Student: How does a nanobody grip a surface that mixes acidic side chains with greasy ones?

Tutor: It has to cover the hydrocarbon without stranding the carboxylates, which are costly to pull from water. That is the problem on this target, a tail specific protease N-terminal domain-containing protein from Sphingobacteriaceae. All structures and binding effects here are computed, not measured.

Student: The target sequence is: MKKLLLMLLLTGAVVLPSFSQTLPRMDRYDLETEEGVIDADSIALPLAEYLFKVPAIKDDPARLRAMNFLNKWMEETPSFEFILDEDIMANFEEDRDITDLYMAALTKYQLQNPDIEDDRKISIGALKLLLDYADNDDNFVLLRDDMSRLMVAYKEGKLEQAL

The starting nanobody, numbered sequentially rather than by an antibody scheme, is: QVQLQESGGGLVQAGGSLRLSCAASGRTFGRGHMGWFRQAPGTEREFVAAINSLFGITYYADSVKGRFTISIDKAKNTVYLQMNSLKPEDTAVYYCAAGSALRFKGSYQYWGQGTQVTVSS

Co-folded model of the target and the binder:
């Protein structure tokens, strides 16, 4: 009796949040059809927002699933045109982790700013979003050579000049 | 600023093969899609194949699936179209195209001059 009551008190005191409970459901969307891709437009922004609310833990299954879904949706949706700026992309083209984060940033920024049509302005806005996320050490983002240079320029208010 | 130059077109018998090349000069490849389009006399230009230069994902028109293969050599700034089991209906001017859009049906800003492919019966 005493051991059971103590174990119930200990097990009832802690509720651990799960990242899967904040992750939008992807399993109801069929990205193999145009209709299914268009239906998935509704979860693209929530997925991109999720990716910037959690740390960039390498090989996290929830993050990998969200990134893979988002990347395929970005390539196939007729509802948006995502333009890749060569001067920006060149700074991380060999870094798949940074490239995937940038794709999520591009989705988030463009969908949150539907009145911005300047592709260069959208691309820089996405880059700033990525750099803000990376500047928080708790997100575990590693920046290499060119990206480290861009971070310094960004903090000095000179990001666009450095591109 | 990107210039595209096709090569490898010509005359071939039905059932034969050709390999088209598209060399890009000027800036580095766009980070979106590179593709091949074709136009026969009296028809609209139609999509043939595209490759996402970032992830290497390929797309094909239904009429060429299983017979044509698109590939890219980033070091040479060159995209290829391997055309096997050619049919007379594949006769067209083939155009290379490049763009910065991620979606393969998105905008293509740069176009080659075209190369003639003729498939005889």
């Amino acid at each position: 009796m005493k051991k059971l009551l103590l174990m119930l008190l200990l097990t009832g005191a802690v509720v651990l949040p799960s990242f899967s409970q904040t992750l939008p459901r992807m399993d109801r969307y069929d990205l193999e059809t145009e209709e299914g891709v268009i239906d998935a437009d509704s979860i693209a922004l929530p997925l991109a927002e999720y990716l910037f609310k959690v740390p960039a833990i390498k090989d996290d299954p929830a993050r990998l699933r969200a990134m893979n879904f988002l990347n395929k949706w970005m390539e196939e949706t007729p509802s948006f045109e995502f333009i890749l700026d060569e001067d920006i992309m060149a700074n991380f083209e060999e870094d798949r982790d940074i490239t995937d984060l940038y794709m999520a940033a591009l989705t988030k920024y463009q969908l949150q700013n539907p009145d911005i049509e300047d592709d260069r302005k959208i691309s820089i806005g996405a880059l700033k979003l990525l750099l803000d996320y990376a500047d928080n050490d708790d997100n575990f983002v590693l920046l290499r050579d060119d990206m480290s240079r861009l971070m310094v320029a960004y903090k000095e208010g000179k990001l666009e000049q450095a591109l | 600023q990107v210039q595209l130059q096709e090569s490898g077109g010509g005359l071939v018998q039905a059932g034969g093969s050709l390999r088209l090349s598209c060399a890009a000069s000027g800036r580095t490849f766009g980070r979106g899609h590179m593709g091949w389009f074709r136009q026969a006399p009296g028809t609209e230009r139609e999509f043939v194949a595209a490759i996402n230069s970032l992830f290497g994902i390929t797309y094909y028109a239904d009429s060429v699936k299983g017979r044509f293969t698109i590939s890219i050599d980033k070091a040479k700034n060159t995209v290829y179209l391997q055309m096997n089991s050619l049919k007379p209906e594949d006769t067209a001017v083939y155009y290379c195209a490049a763009g910065s859009a991620l979606r393969f049906k998105g905008s293509y800003q740069y176009w080659g001059q075209g190369t003639q492919v003729t498939v005889s019966s």

What happens with the binder mutations Gly30 to Ser and Ser107 to Asn?

Tutor: The pair ranks lower than the start. Ser30 in CDR1 only grazes target Glu86 and Glu93, while Asn107 in CDR3 loses the serine's hydrogen bonds to target Glu81, a plausible cost.

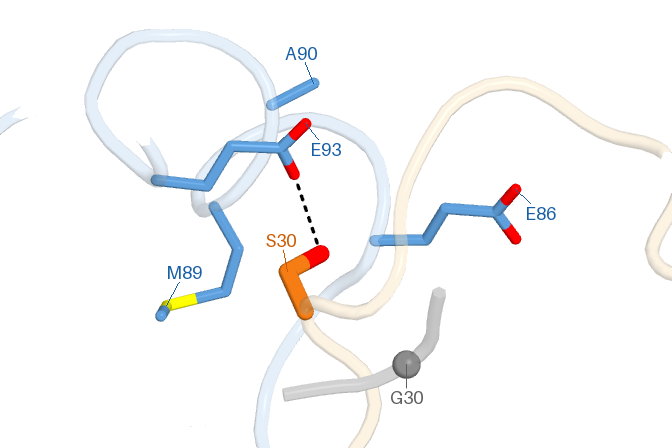
Gly30 to Ser near target Glu86 and Glu93, with the old binder overlaid on the new pose (old side chain gray, new orange, target blue). Throughout, dashed lines are the polar contacts of just the one model drawn; the discussion ignores those that don't recur across predictions.

Student: And Phe29 to Asn with Leu54 to Val?

Tutor: This is predicted to be very damaging, and no reliable pose emerges. Phe29 hardly met the target, but Leu54 in CDR2 rested against target Met89. Valine may be too short, or Phe29 may support its own loop.

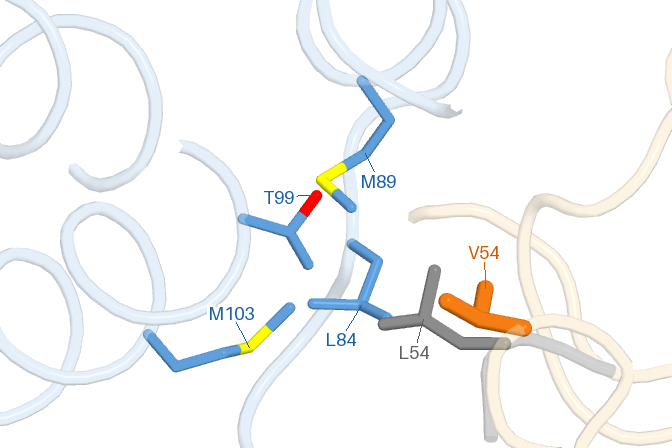
Leu54 to Val, overlaid on the earlier pose, near target Leu84, Met89, Thr99 and Met103.

Student: What about Arg31 to His with Ile57 to Trp?

Tutor: This is expected to be a stronger binder and becomes the current lead. His31 stays against target Met89 and trades a salt bridge with Glu93 for a hydrogen bond. Where isoleucine only brushed target Glu75, Trp57 lies across Asn71, Lys72 and Glu75. That broader cover may help, though neither mutation is isolated.

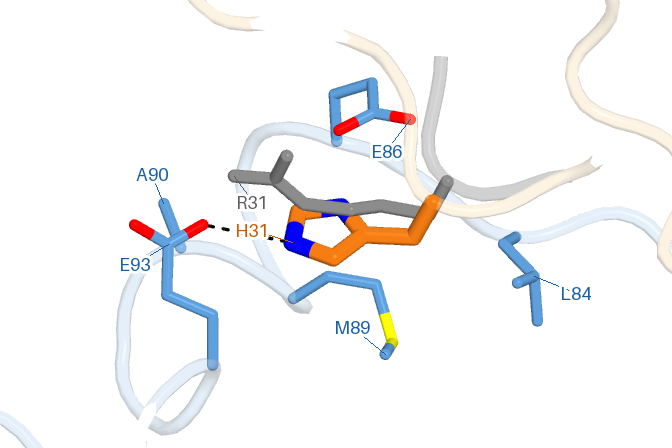
Arg31 to His among target Leu84, Glu86, Met89 and Glu93.

Student: Next, Phe29 to Gly and Gly32 to Asn?

Tutor: The variant scores far below the current lead, and its placement is uncertain. Phe29 had no lasting target contact and Gly32 only skimmed target Leu84, so I suspect a disturbed CDR1 shape.

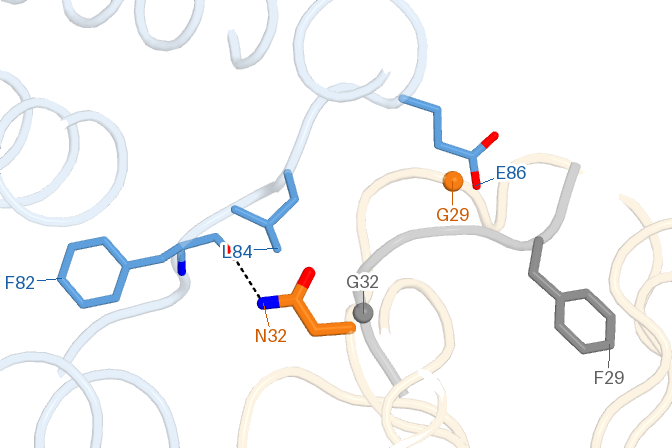
Phe29 to Gly and Gly32 to Asn, with target Phe82, Leu84 and Glu86.

Student: How do Leu102 to Trp and Ser107 to Asn fare?

Tutor: They rank much lower. Trp102 keeps the leucine's contacts with target Met74, Glu75 and the Phe82 backbone, and reaches Asn71, Leu84 and Met103. But the pose moves, and Asn107 again loses the hydrogen bonds to target Glu81. More contact need not mean a better fit.

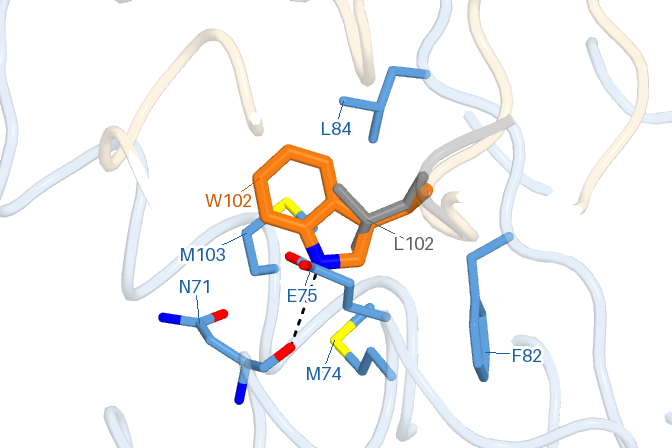
Leu102 to Trp amid target Asn71, Met74, Phe82, Leu84 and Met103.

Student: And Ala101 to Gly alone?

Tutor: It is expected to be a much weaker binder, without a dependable pose. Ala101 sat against target Glu81, between binder residues that pair with the target's backbone. Glycine removes the methyl group and probably loosens that stretch.

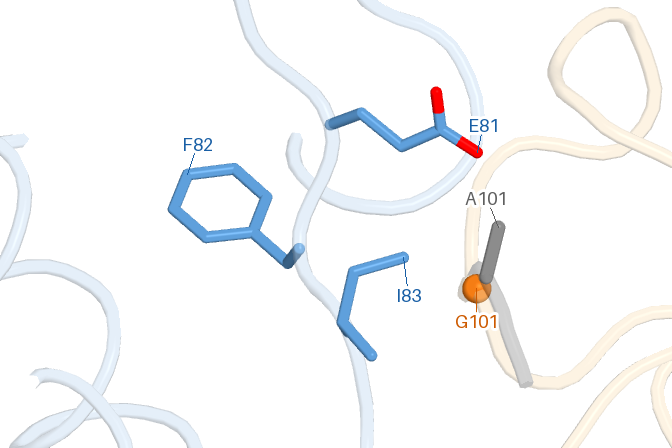
Ala101 to Gly beside target Glu81, Phe82 and Ile83.

Student: What does Gly30 to Ser do alongside Ser100 to Glu?

Tutor: The combination scores below the current lead. Ser30 gains a hydrogen bond to target Glu93, and Glu100 retains the backbone bond to target Leu84. No lost contact explains it, but an acidic surface may repel the added negative charge.

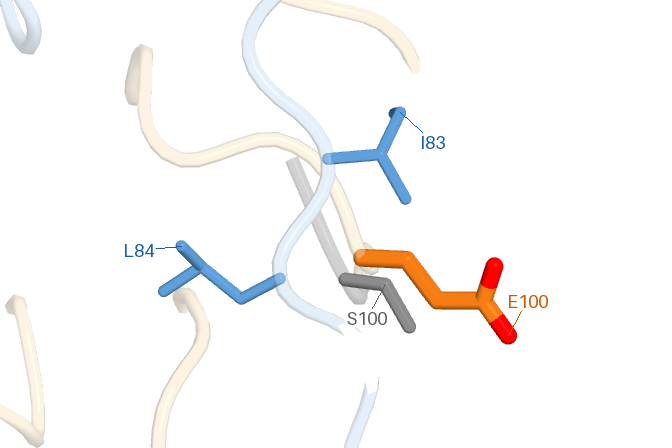
Ser100 to Glu beside target Ile83 and Leu84.

Student: Then Gly30 to Asp with Gly32 to Asn?

Tutor: That step is predicted to be severely damaging, leaving the binding geometry unresolved. Neither glycine offered much contact. Asp30 could repel nearby target glutamates, or Asn32 could crowd the loop.

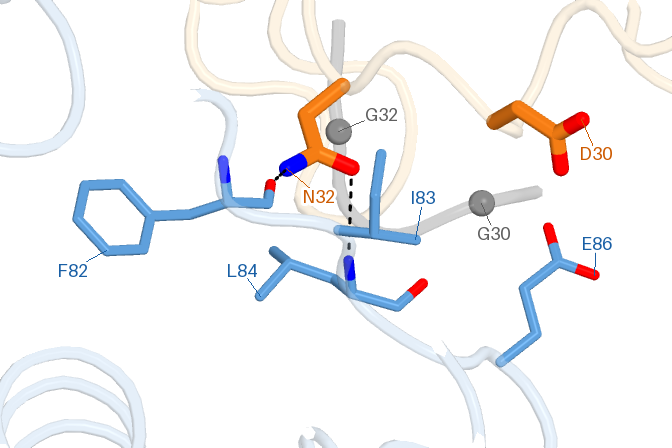
Gly30 to Asp and Gly32 to Asn, with target Phe82, Leu84 and Glu86.

Student: What about Phe104 to Lys in CDR3?

Tutor: It ranks lower. The phenylalanine scarcely reached target Glu75, whereas lysine bonds to its backbone and forms a salt bridge with Glu76. These contacts look favorable and do not explain the result.

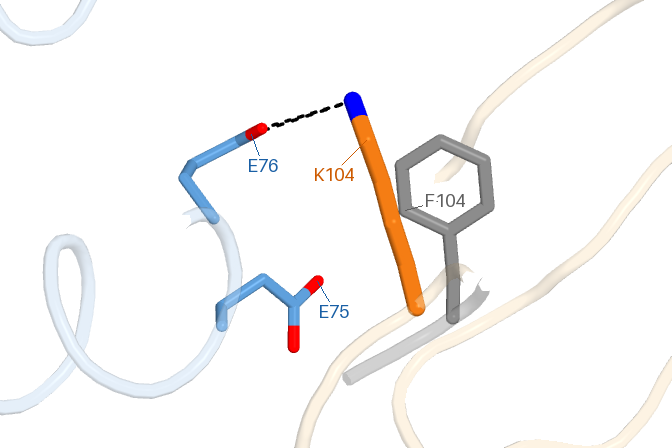
Phe104 to Lys beside target Glu75 and Glu76.

Student: And Gly30 to Val with Gly99 to Ser?

Tutor: Together they are predicted to be advantageous, and become the current lead. Val30 just reaches target Glu86, and Ser99, like the glycine before it, makes no stable contact. Replacing flexible glycines might steady the loops, but that is an inference.

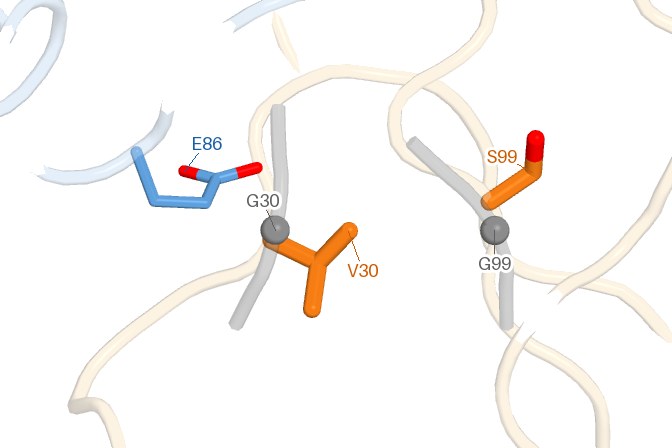
Gly30 to Val and Gly99 to Ser, with target Glu86.

Student: How about Leu102 to Tyr and Gly106 to Asn?

Tutor: They are predicted to be tolerated, and the current lead stays. Tyr102 preserves leucine's packing with target Met74, Phe82, Leu84 and Met103, and adds a hydrogen bond to the Asn71 backbone. Asn106 loses a faint touch on target Glu81. The pocket apparently accepts an aromatic ring, with no net gain for this pair.

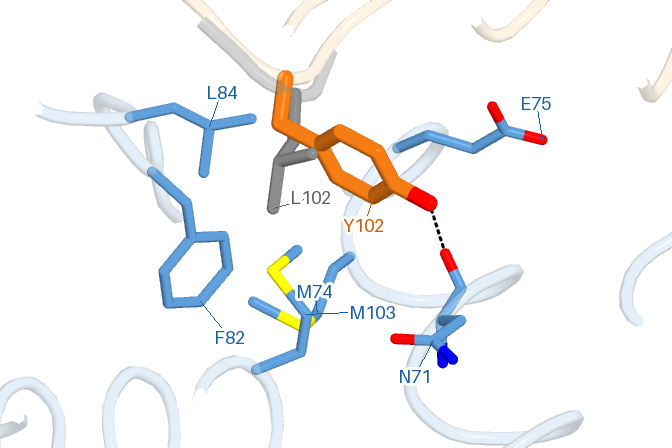
Leu102 to Tyr amid target Asn71, Met74, Phe82, Leu84 and Met103.

Student: What follows from Phe55 to Asn and Trp57 to Tyr?

Tutor: The result is expected to be a weaker binder. Asn55 hydrogen bonds to target Glu75 but abandons the phenylalanine's packing on Asn71 and Arg96. Tyr57 keeps little of the tryptophan's contact. The new bond seemingly cannot replace that ring surface.

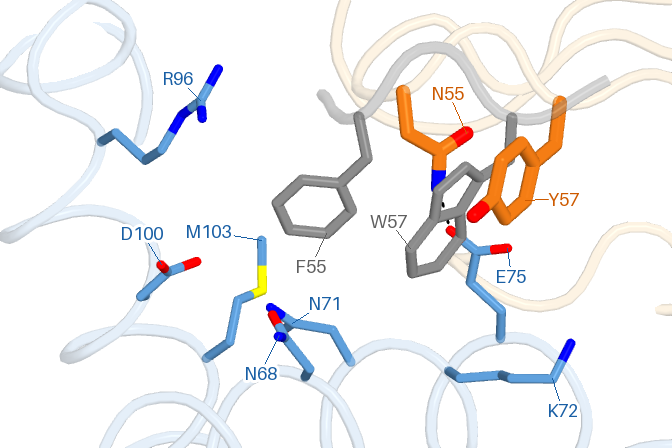
Phe55 to Asn and Trp57 to Tyr, facing target Asn71, Lys72, Glu75 and Arg96.

Student: And Ala101 to Ser with Gly106 to Ser?

Tutor: This ranks about level with the current lead, so neither is kept. Ser101 still sits against target Glu81 and adds a hydrogen bond, while Ser106 makes no lasting contact. Binder Leu102 loses target Met103, so gains and losses may cancel.

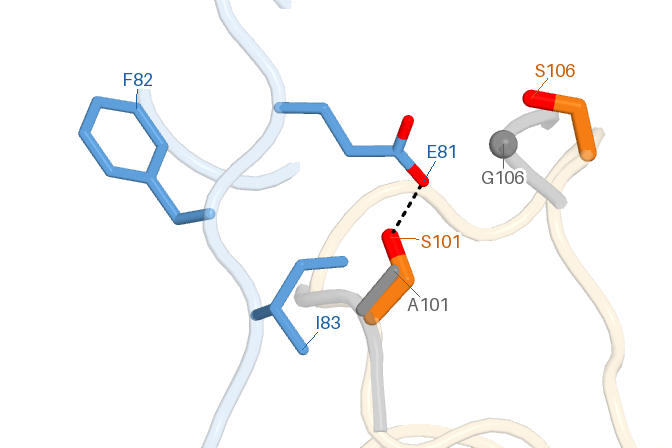
Ala101 to Ser and Gly106 to Ser, with target Glu81, Phe82 and Ile83.

Student: What about Leu54 to Phe with Tyr59 to Asp?

Tutor: The pair is predicted to be damaging. Phe54 keeps target Met89 and Thr99 and reaches Glu93, but gives up Leu84 and Met103. Asp59 loses the tyrosine's hydrogen bond and packing with target Glu75, and may repel it. Either mutation could be responsible.

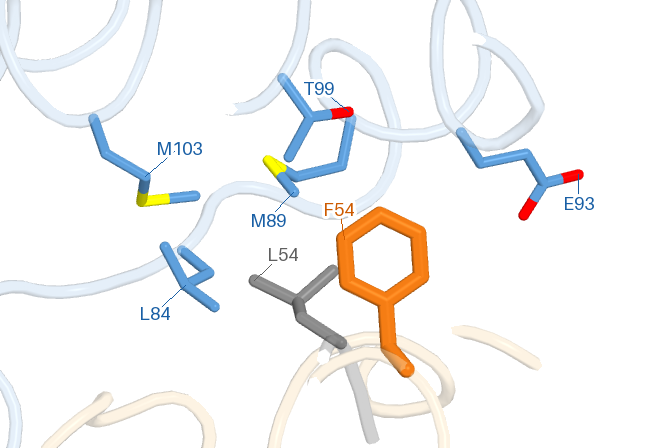
Leu54 to Phe among target Leu84, Met89, Glu93, Thr99 and Met103.

Student: And Arg27 to Ser in CDR1?

Tutor: It scores about the same, and arginine stays. Serine gives up the contacts with target Glu86 and the salt bridge with Asp87. Perhaps water competes for these charges, leaving the bridge worth little.

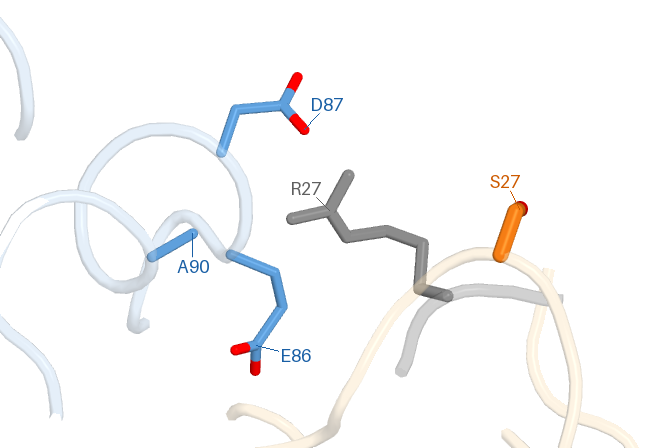
Arg27 to Ser near target Glu86, Asp87 and Ala90.

Student: How do Asn52 to Val and Phe55 to Tyr compare?

Tutor: They score below the current lead. Val52 still touches target Glu75 but cannot supply asparagine's hydrogen bond. Tyr55 bonds to target Asn71 and leaves Arg96, while binder Leu102 loses target Phe82 and Leu84 packing. Covering a carboxylate with hydrocarbon may be part of the cost.

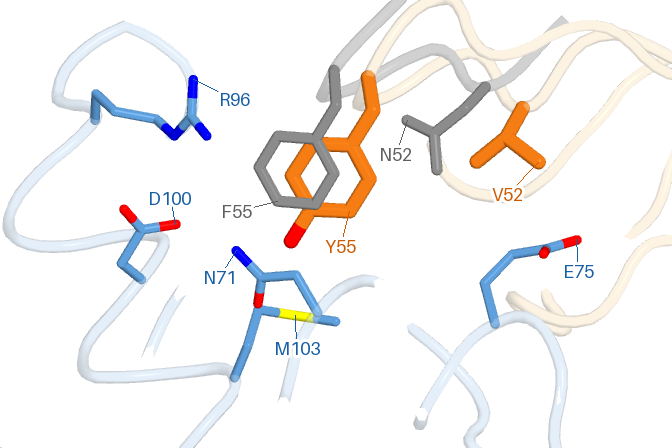
Asn52 to Val and Phe55 to Tyr, with target Asn71, Glu75 and Arg96.

Student: What does Phe104 to Lys do now that Val30 and Ser99 are present?

Tutor: Here it ranks higher and becomes the current lead. Lysine again replaces a glancing contact with a backbone bond to target Glu75 and a salt bridge with Glu76. This time binder Arg103 also gains a salt bridge with target Glu81, while losing contacts with Glu75 and Thr77. That rearrangement may explain the reversal, since the lysine's own contacts do not.

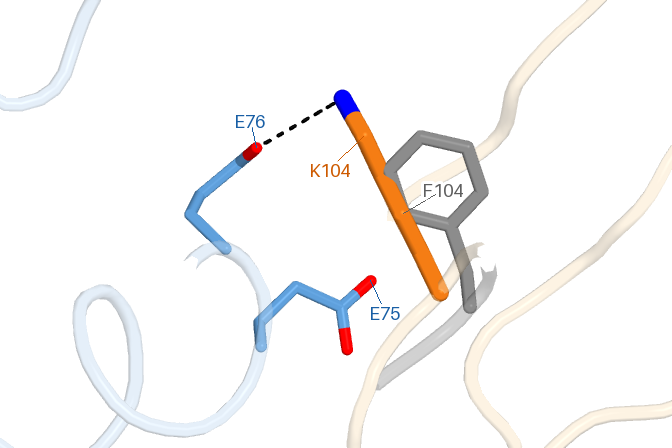
Phe104 to Lys next to target Glu75 and Glu76.

Student: Which design is best overall?

Tutor: That one, carrying Gly30 to Val, Arg31 to His, Ile57 to Trp, Gly99 to Ser and Phe104 to Lys. It ranks far higher than the start, with a confidently predicted interface.

Its sequence is: QVQLQESGGGLVQAGGSLRLSCAASGRTFVHGHMGWFRQAPGTEREFVAAINSLFGWTYYADSVKGRFTISIDKAKNTVYLQMNSLKPEDTAVYYCAASSALRKKGSYQYWGQGTQVTVSS

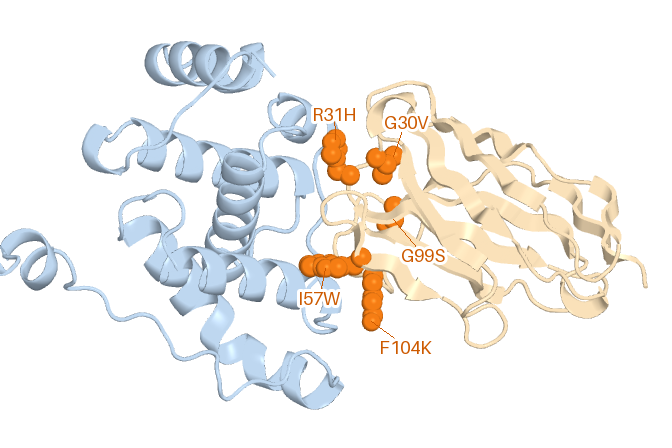
The final complex, with the target pale blue, the binder pale orange and mutated side chains as orange spheres.

Student: So what does this target want from a binder?

Tutor: The predictions favor a hydrophobic center with polar partners around it. Binder Leu54 and Leu102 cover target Met74, Phe82, Leu84, Met89 and Met103, while Phe55 and Trp57 lay rings around target Asn71. Binder positions 100 and 102 pair with the target's backbone, and position 101 between them suits alanine or serine rather than glycine.

The target's acids suit hydrogen bond donors and positive charges: binder His33, Asn52 and Tyr59 at Glu75, His31 at Glu86 and Glu93, Arg103 at Glu81 and, depending on context, Lys104 at Glu76. Binder Arg27 appears dispensable.

The predictions disfavor designs that add acidic residues, shrink the CDR2 rings, or replace binder Phe29, Gly32 or Ser107, although those mutations all came in pairs, so the blame is shared.